# Mutating an antibody against ribosomal protein L19

How can one antibody complement a surface that mixes arginines, acidic loops and exposed strand backbone? This site on 50S ribosomal protein L19, from a Candidatus Rokubacteria bacterium, poses a joint problem of charge, hydrogen bonding and shape.

Target sequence: MAKPKPEKKPATPATSRVLPMELKIGDRLVDETGEREVVGRPYTTAGGKNVRVRVQRIGEPGSRHLRTWGAHERISVKRTTAEEGKR

Starting antibody Fv: VH: EVQLVQSGAEVKKPGSSVKVSCKASGGIFSDSDISWVRQAPGQGLEWMGVIILLLGITNYAQKFQGRVTITADESTSTAYMELSSLRSEDTAVYYCARKPKNFAALLSWGQGTLVTVSS VL: NFMLTQPHSVSESPGKTVTISCTRSSGSIEDNVIQWYQQRPGSAPTTVIYEDDERLSGVPDRFSGSIDSSSNSASLTISGLKTEDEADYYCQSYDYSKIVYVFGGGTKLTVL

The predicted pose of the binder on its target:
């Protein structure tokens, strides 16, 4: 008798704390104003003291804007890891 | 969203101290920076200082250094501002305001606490 | 170490557009983001614009923020003015390295 295999769960984004210069395109940022996706590479301003990155609201390409942090801050991001397998 | 509720108005004599409370609800308190901002009658907003709860660090505007103490009690989600050696020019409305970690903006403001310093 | 300078007052008629400026005294306006707060008489401030040009949820889209690097300034623009927009408006910046909040002196908006 073949037994059904257990259903695989979908992959969930892992939460990491990173420096702003470590942000990668596709990283997700969640805060009290909503969820955003990183869409550009981070760069420094103010002589290296600050970091800016382009973001957009999830699913809204026309919502691109800049986020800024001190270069020393640690920020929580979600990155999608390992793909899931179904059947 | 985070709501901030402050303690009631106070009337104080010169030379005394005042301690204003600011209770937060509806969010994660420990991820907050709580700033105190005052406004004398007819004047603009004046930043006094901040407590960064995640790091346990305070920083005060130079004008208030030595007279202001900002503290917090995480078990009650409450921040406090104490101003000592009160003078008549300390008569103002005192606001607490919350910045979420990793933001630059004060997104939530308390309702304000009037402190009147008079003989 | 830097200051933010605003005009003391501005006025304009209902239905028109007004712009409130916020000029940074030293260093580049692009180094730190600008917030805008509205304070109606007798009330606590409320946040209308954060991070230069983002409206907080619930703020009408007739409010907008912008940066002009050539004049080293930020601007709050309010189109389609309504009498309820009559308030004091403050710009604010945050110095990430010194952990210091800098407020502009405030601008009284009168809607005539």

All structures and binding changes here are computed predictions, and none is measured. Numbering is sequential along each chain. Antibody residues are marked heavy or light, and unmarked residues belong to the target. Each candidate is compared with the parent sequence, the best design so far.

1. Problem: Heavy Asn102, in CDR-H3, hydrogen-bonds with Arg67, Trp69, Glu73 and Arg74 and rests against Ile75. What does heavy N102W do? Solution: Predicted affinity falls sharply. The model cannot place the complex reliably, so crowding by the bulky indole is only a guess.

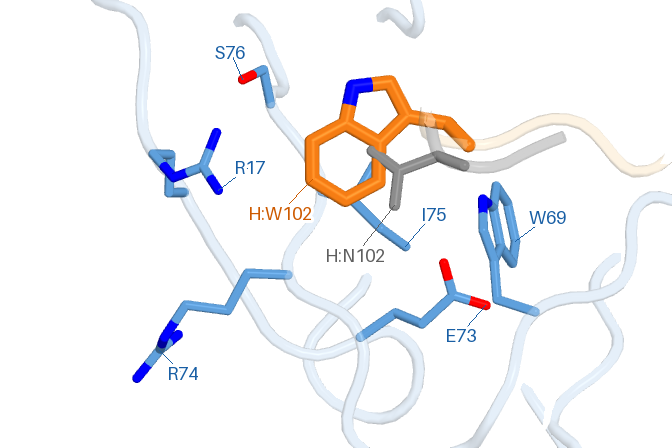
Heavy N102W near Trp69, Glu73 and Ile75, with the old side chain gray, the new one orange and target residues blue. In every panel, a dashed line is a polar contact in that particular model; the description keeps to bonds found in a majority of the models.

2. Problem: Light Asp53, in CDR-L2, only grazes His65. How does light D53T fare? Solution: Predicted binding is much stronger, and this becomes the parent sequence. Threonine also just grazes His65. Light Asp31 gains a backbone hydrogen bond to Thr45 and light Ser97 meets Lys49, while light Glu54 loses its Arg36 salt bridge. These contacts do not readily explain so large a gain.

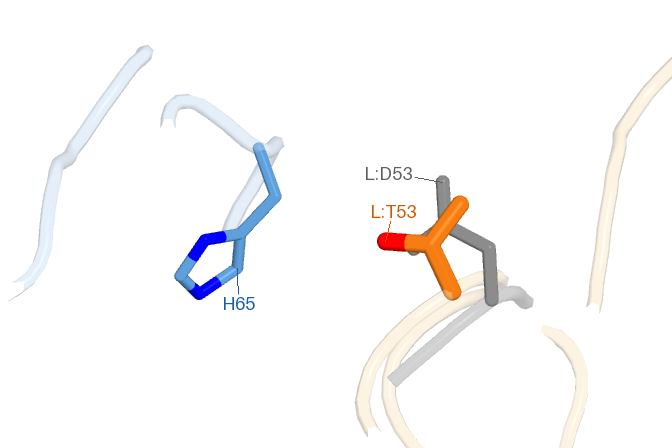
Light D53T beside His65.

3. Problem: Light Glu51 hydrogen-bonds to His65 and lies against Arg67, forming a salt bridge. What follows from light E51D? Solution: It is predicted to be tolerated, without gain, so the parent sequence stays. Aspartate loses the His65 bond but keeps the bridge, suggesting that charge matters more than reach.

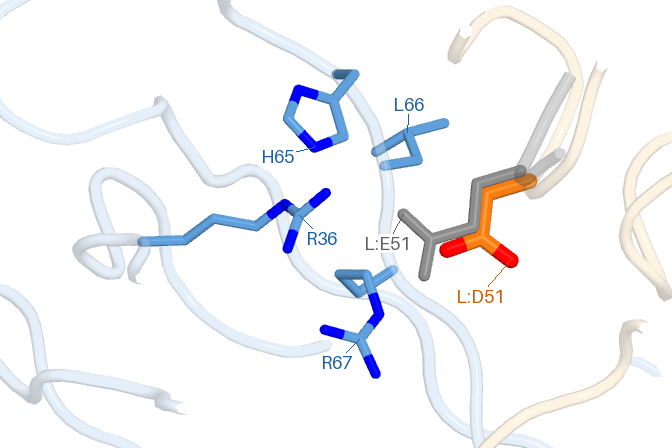
Light E51D with His65 and Arg67.

4. Problem: Heavy Asn102 bonds with Trp69, Glu73 and Arg74, while heavy Phe103 covers the target's Asp31 and Thr33. What about heavy N102P+F103H? Solution: The calculation strongly disfavors the pair. Histidine adds a hydrogen bond to the target's Asp31, but proline lacks the Glu73 and Arg74 bonds. That loss may contribute, although the mutations are not separated.

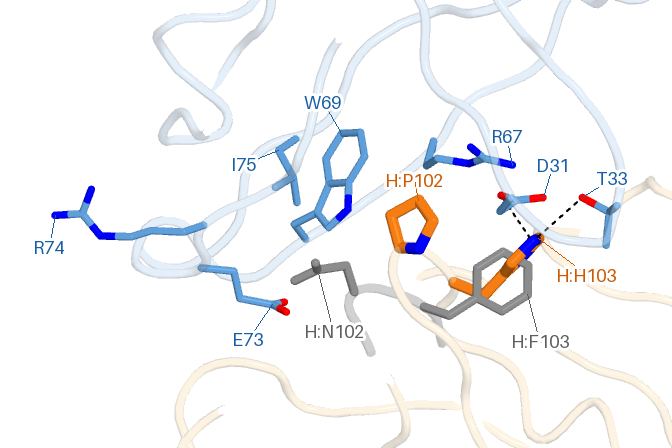
Heavy N102P+F103H with the target's Asp31, Thr33, Trp69 and Glu73.

5. Problem: In CDR-L3, light Tyr96 contacts Asn50, Thr68, Trp69 and Gly70 and bonds to the Thr68 backbone; light Val100 has no steady target partner. How does light Y96F+V100I compare? Solution: Predicted affinity rises, and both mutations are kept. Phenylalanine gives up the hydrogen bond and Asn50 but reaches Glu73, while isoleucine makes no lasting contact. The hydroxyl appears dispensable, though neither mutation can be credited alone.

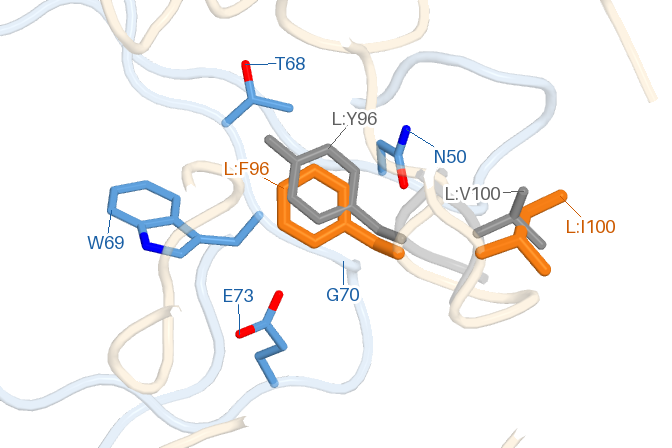
Light Y96F+V100I with Thr68, Trp69, Gly70 and Glu73.

6. Problem: Heavy Asn102 reaches Glu73, Arg74 and Ile75. What happens with heavy N102S? Solution: Predicted binding is weaker. Serine keeps the Glu73 bond and the backbone bonds to Arg67 and Trp69, but seems too short for Arg74 and Ile75.

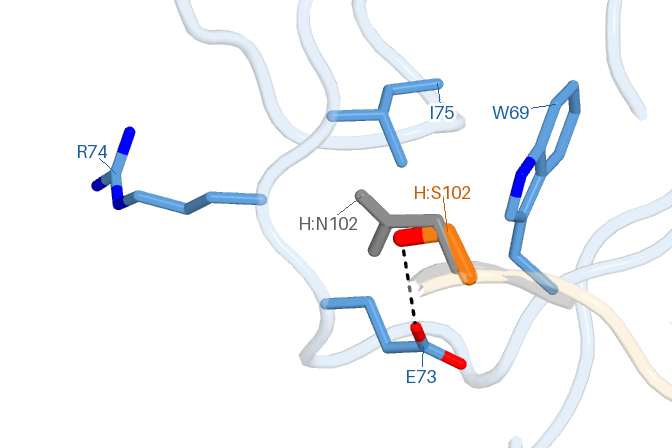
Heavy N102S near Glu73, Arg74 and Ile75.

7. Problem: Heavy Pro100, in CDR-H3, sits against Glu32. What does heavy P100R bring? Solution: It is predicted to be very damaging. Arginine retains that contact and bonds to the Val30 backbone, but heavy Asn102 loses its Arg67 and Arg74 bonds. Proline's rigidity probably helps position the loop.

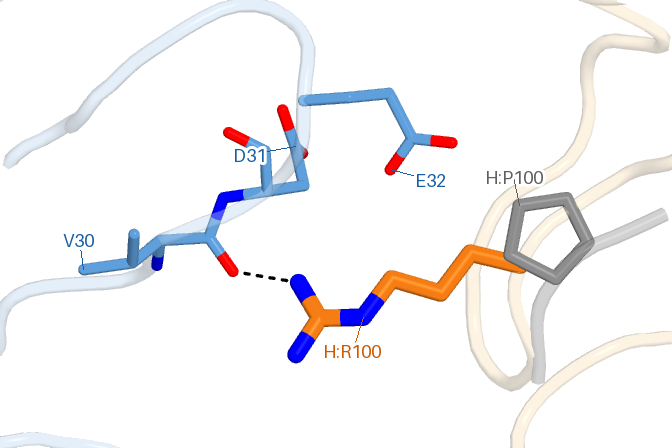
Heavy P100R with Val30 and Glu32.

8. Problem: Light Val33, in CDR-L1, leans on Thr68. What is the effect of light V33G? Solution: It is predicted to be advantageous and joins the parent sequence. Glycine makes little contact, but new interactions include light Glu51 pairing with Arg52 and heavy Phe103 meeting Arg67. Removing the side chain may let neighbors settle closer.

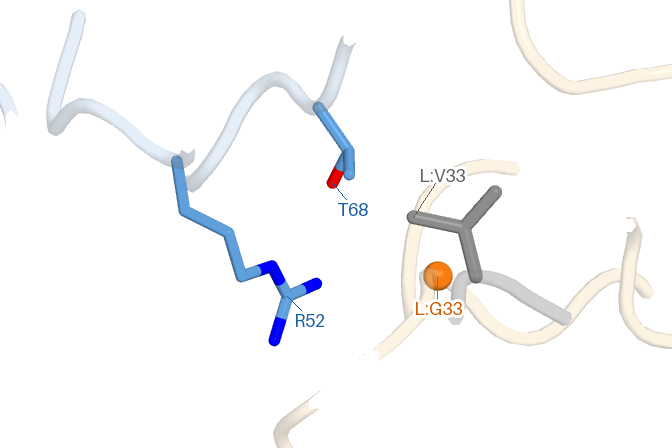
Light V33G near Arg52 and Thr68.

9. Problem: Light Gly33 only brushes Arg52 and Thr68. How does light G33H fare? Solution: Predicted affinity is lower. Histidine contacts Arg67 and bonds to the Thr68 backbone, but heavy Asn102 and heavy Phe103 both lose Arg67. Bulk here probably displaces more useful interactions.

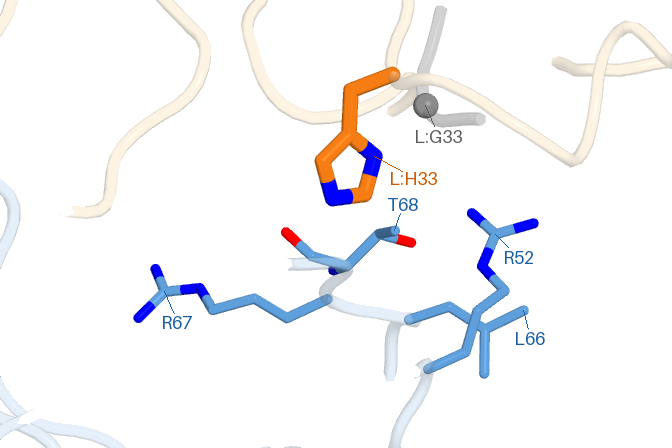
Light G33H with Arg67 and Thr68.

10. Problem: Heavy Asp31, in CDR-H1, has no persistent target contact. What does heavy D31N do? Solution: Predicted affinity is essentially unchanged, and the mutation is not kept. Asparagine is likewise unengaged, which probably explains the result, although light Tyr50 loses its Arg57 bond.

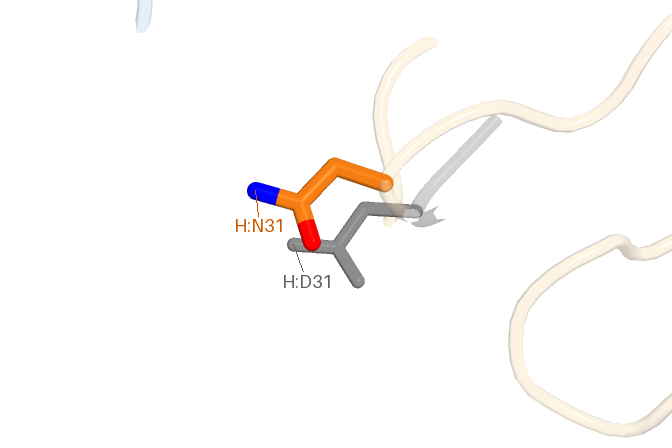
Heavy D31N, with no target residue close enough to draw.

11. Problem: Light Glu54, in CDR-L2, pairs with Arg57 and hydrogen-bonds to His65. What about light E54D? Solution: Predicted binding is about the same, so the parent sequence stands. Aspartate keeps these partners and adds salt bridges to Arg36 and Arg67. Losses elsewhere, including heavy-chain contacts with Arg67, may offset them.

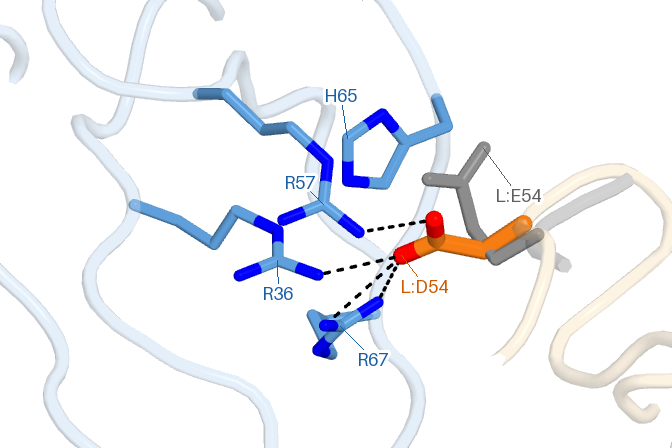
Light E54D among Arg36, Arg57, His65 and Arg67.

12. Problem: Heavy Pro100 still rests on Glu32. How does heavy P100M compare? Solution: Predicted affinity falls steeply. Methionine scarcely reaches Glu32, heavy Arg98 loses its salt bridge, and heavy Asn102 loses its Trp69 and Glu73 bonds. As with arginine, replacing the ring seems to disturb the loop.

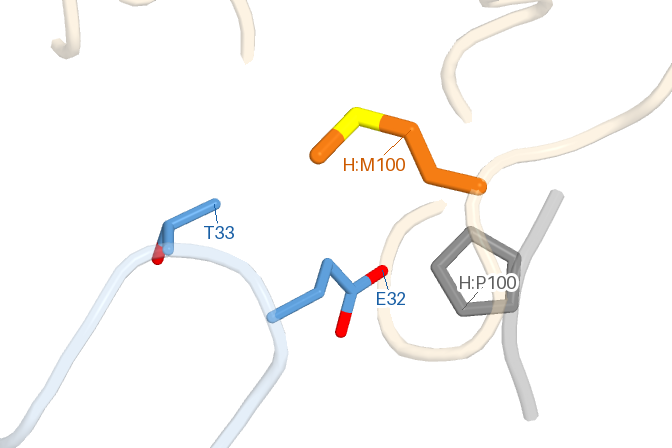
Heavy P100M near Glu32 and Thr33.

13. Problem: Heavy Arg98, at the base of CDR-H3, forms a salt bridge with Glu32. What follows from heavy R98A? Solution: Predicted binding is far weaker. Alanine has no steady contact, and light Glu51 also loses its Arg67 bridge. The arginine likely anchors the loop to this acidic patch.

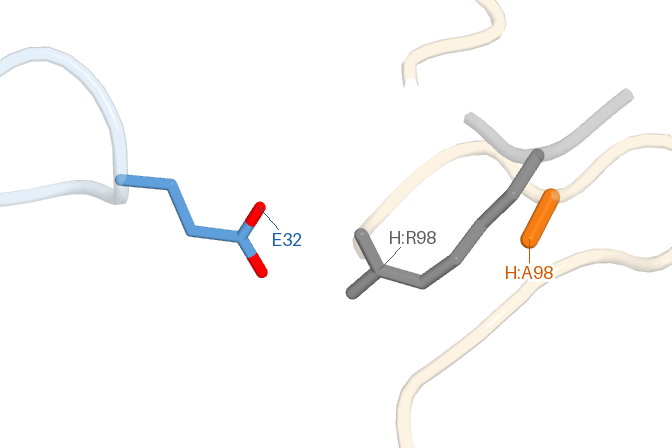
Heavy R98A with Glu32.

14. Problem: Heavy Asn102 engages Glu73, Arg74 and Ile75, while light Asn32 skims Asn50 and Arg52. What does heavy N102G + light N32D do? Solution: The calculation disfavors this candidate. Aspartate bonds to Asn50, but glycine retains only the backbone bonds to Arg67 and Trp69. The missing amide is a plausible cause, given the serine result, but is not isolated here.

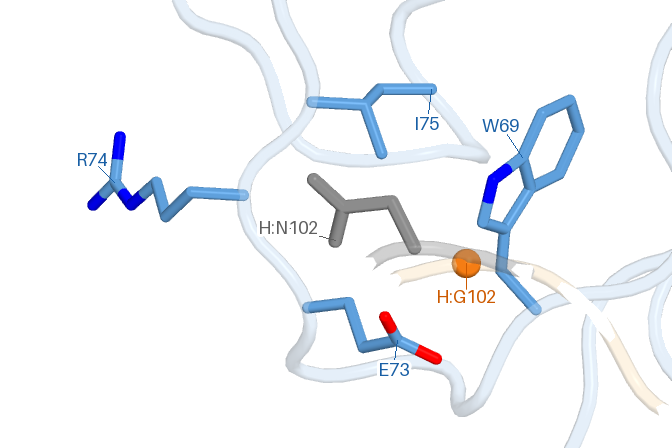
Heavy N102G near Glu73, Arg74 and Ile75.

15. Problem: Light Asp31 contacts Thr45, Ala46 and Asn50; light Glu51 pairs with Arg52 and Arg67 and bonds to Thr68. How does light D31M+E51W fare? Solution: Predicted affinity is much lower. Methionine loses Thr45, tryptophan lies against Arg67 and Trp69 without salt bridges, and heavy Asn102 changes bonding partners. Lost charge and added bulk may both contribute.

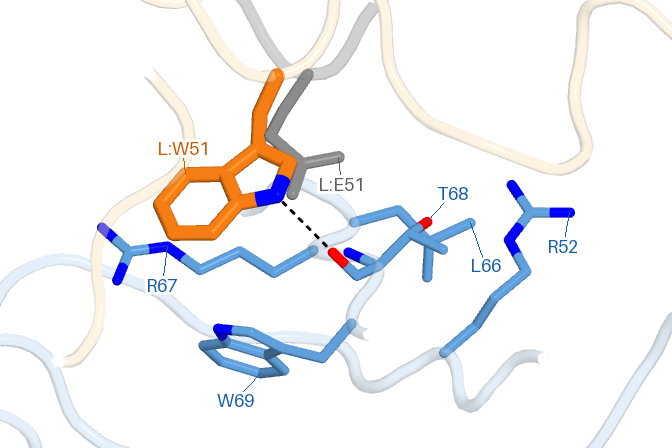
Light E51W with Arg52, Arg67 and Trp69.

16. Problem: Light Glu51 bridges Arg52 and Arg67, and light Ser97 touches Lys49. What happens with light E51R+S97G? Solution: The pair is predicted to be severely damaging. No dependable structure emerges, so repulsion between the new arginine and the target's arginines remains an inference, and glycine's share is unknown.

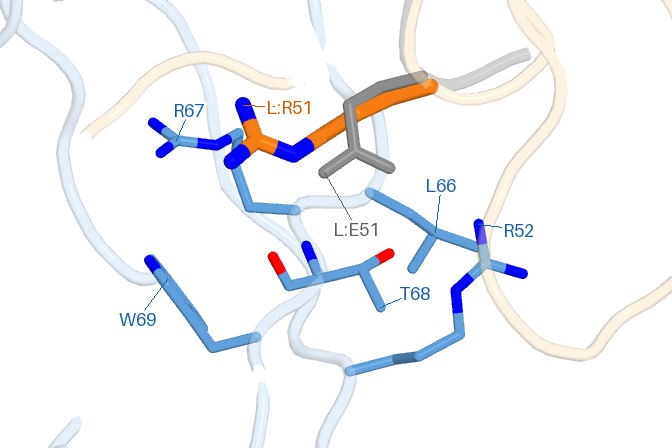
Light E51R overlaid on the parent sequence's pose, near Arg52 and Arg67.

17. Problem: Light Asp31 contacts Thr45, Ala46 and Asn50, while light Tyr50, in the framework, hydrogen-bonds to Thr33, Arg36 and Arg57. What about light D31S+Y50F? Solution: It is predicted to be tolerated, with no advantage, and is not kept. Serine preserves the backbone bonds to Thr45 and Asn50, and phenylalanine stays against Thr33. The lost side-chain bonds apparently add little overall.

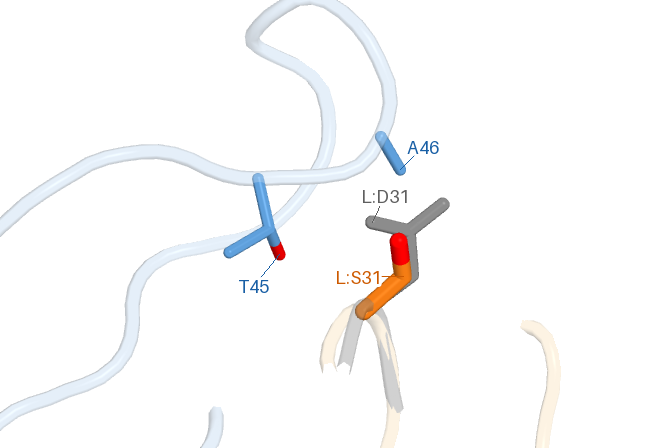
Light D31S beside Thr45 and Ala46.

18. Problem: Heavy Phe103 contacts the target's Asp31, Thr33 and Arg67; light Glu54 engages Arg57 and His65. How does heavy F103L + light E54L compare? Solution: Predicted binding is much weaker. Heavy Leu103 loses Thr33, light Leu54 merely rests against His65, and light Glu51 loses its salt bridges. Poorer packing and lost charge pairing are plausible causes that this candidate cannot separate.

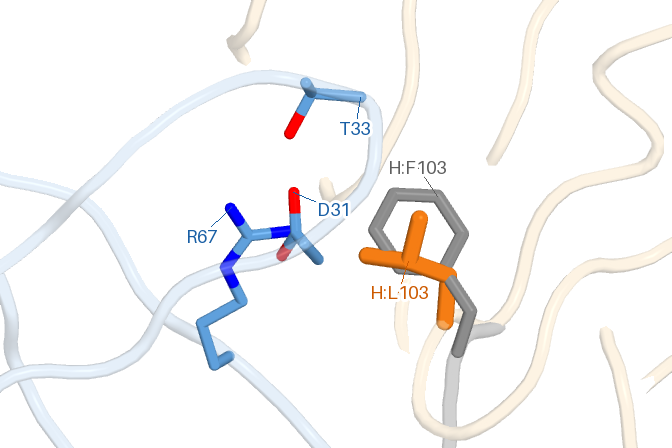
Heavy F103L with the target's Asp31, Thr33 and Arg67.

The best design is candidate 8, carrying light V33G+D53T+Y96F+V100I. Its predicted affinity is far higher than the starting antibody's, and its interface is modelled with confidence.

Final sequence: VH: EVQLVQSGAEVKKPGSSVKVSCKASGGIFSDSDISWVRQAPGQGLEWMGVIILLLGITNYAQKFQGRVTITADESTSTAYMELSSLRSEDTAVYYCARKPKNFAALLSWGQGTLVTVSS VL: NFMLTQPHSVSESPGKTVTISCTRSSGSIEDNGIQWYQQRPGSAPTTVIYEDTERLSGVPDRFSGSIDSSSNSASLTISGLKTEDEADYYCQSYDFSKIIYVFGGGTKLTVL

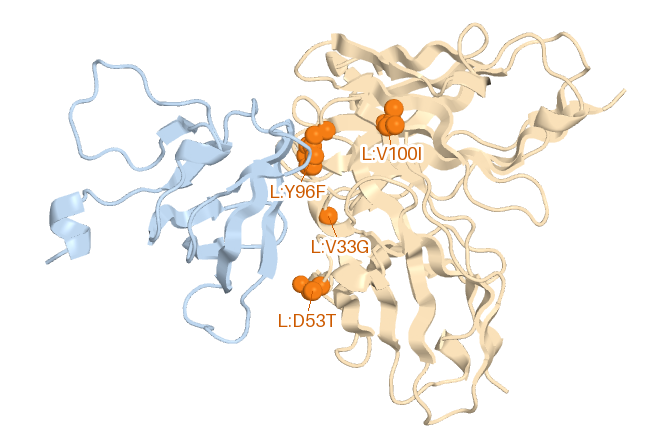
The final complex, with the target pale blue, the antibody pale orange and side chains that differ from the start as orange spheres.

For this target, the predictions favor a CDR-H3 with positive heavy Arg98 and rigid heavy Pro100 at Glu32, and the amide of heavy Asn102 reaching Glu73 and Arg74. Aromatic heavy Phe103 also appears useful, though it is only changed alongside other residues.

On the light chain, they favor acidic side chains at 51 and 54 facing the target's arginines, with either glutamate or aspartate tolerated. They also favor glycine at light 33, threonine at light 53, and light Phe96 together with light Ile100. They argue against bulk at light 33, removing or reversing the charge at light 51, and adding local contacts at the expense of the CDR-H3 hydrogen bonds.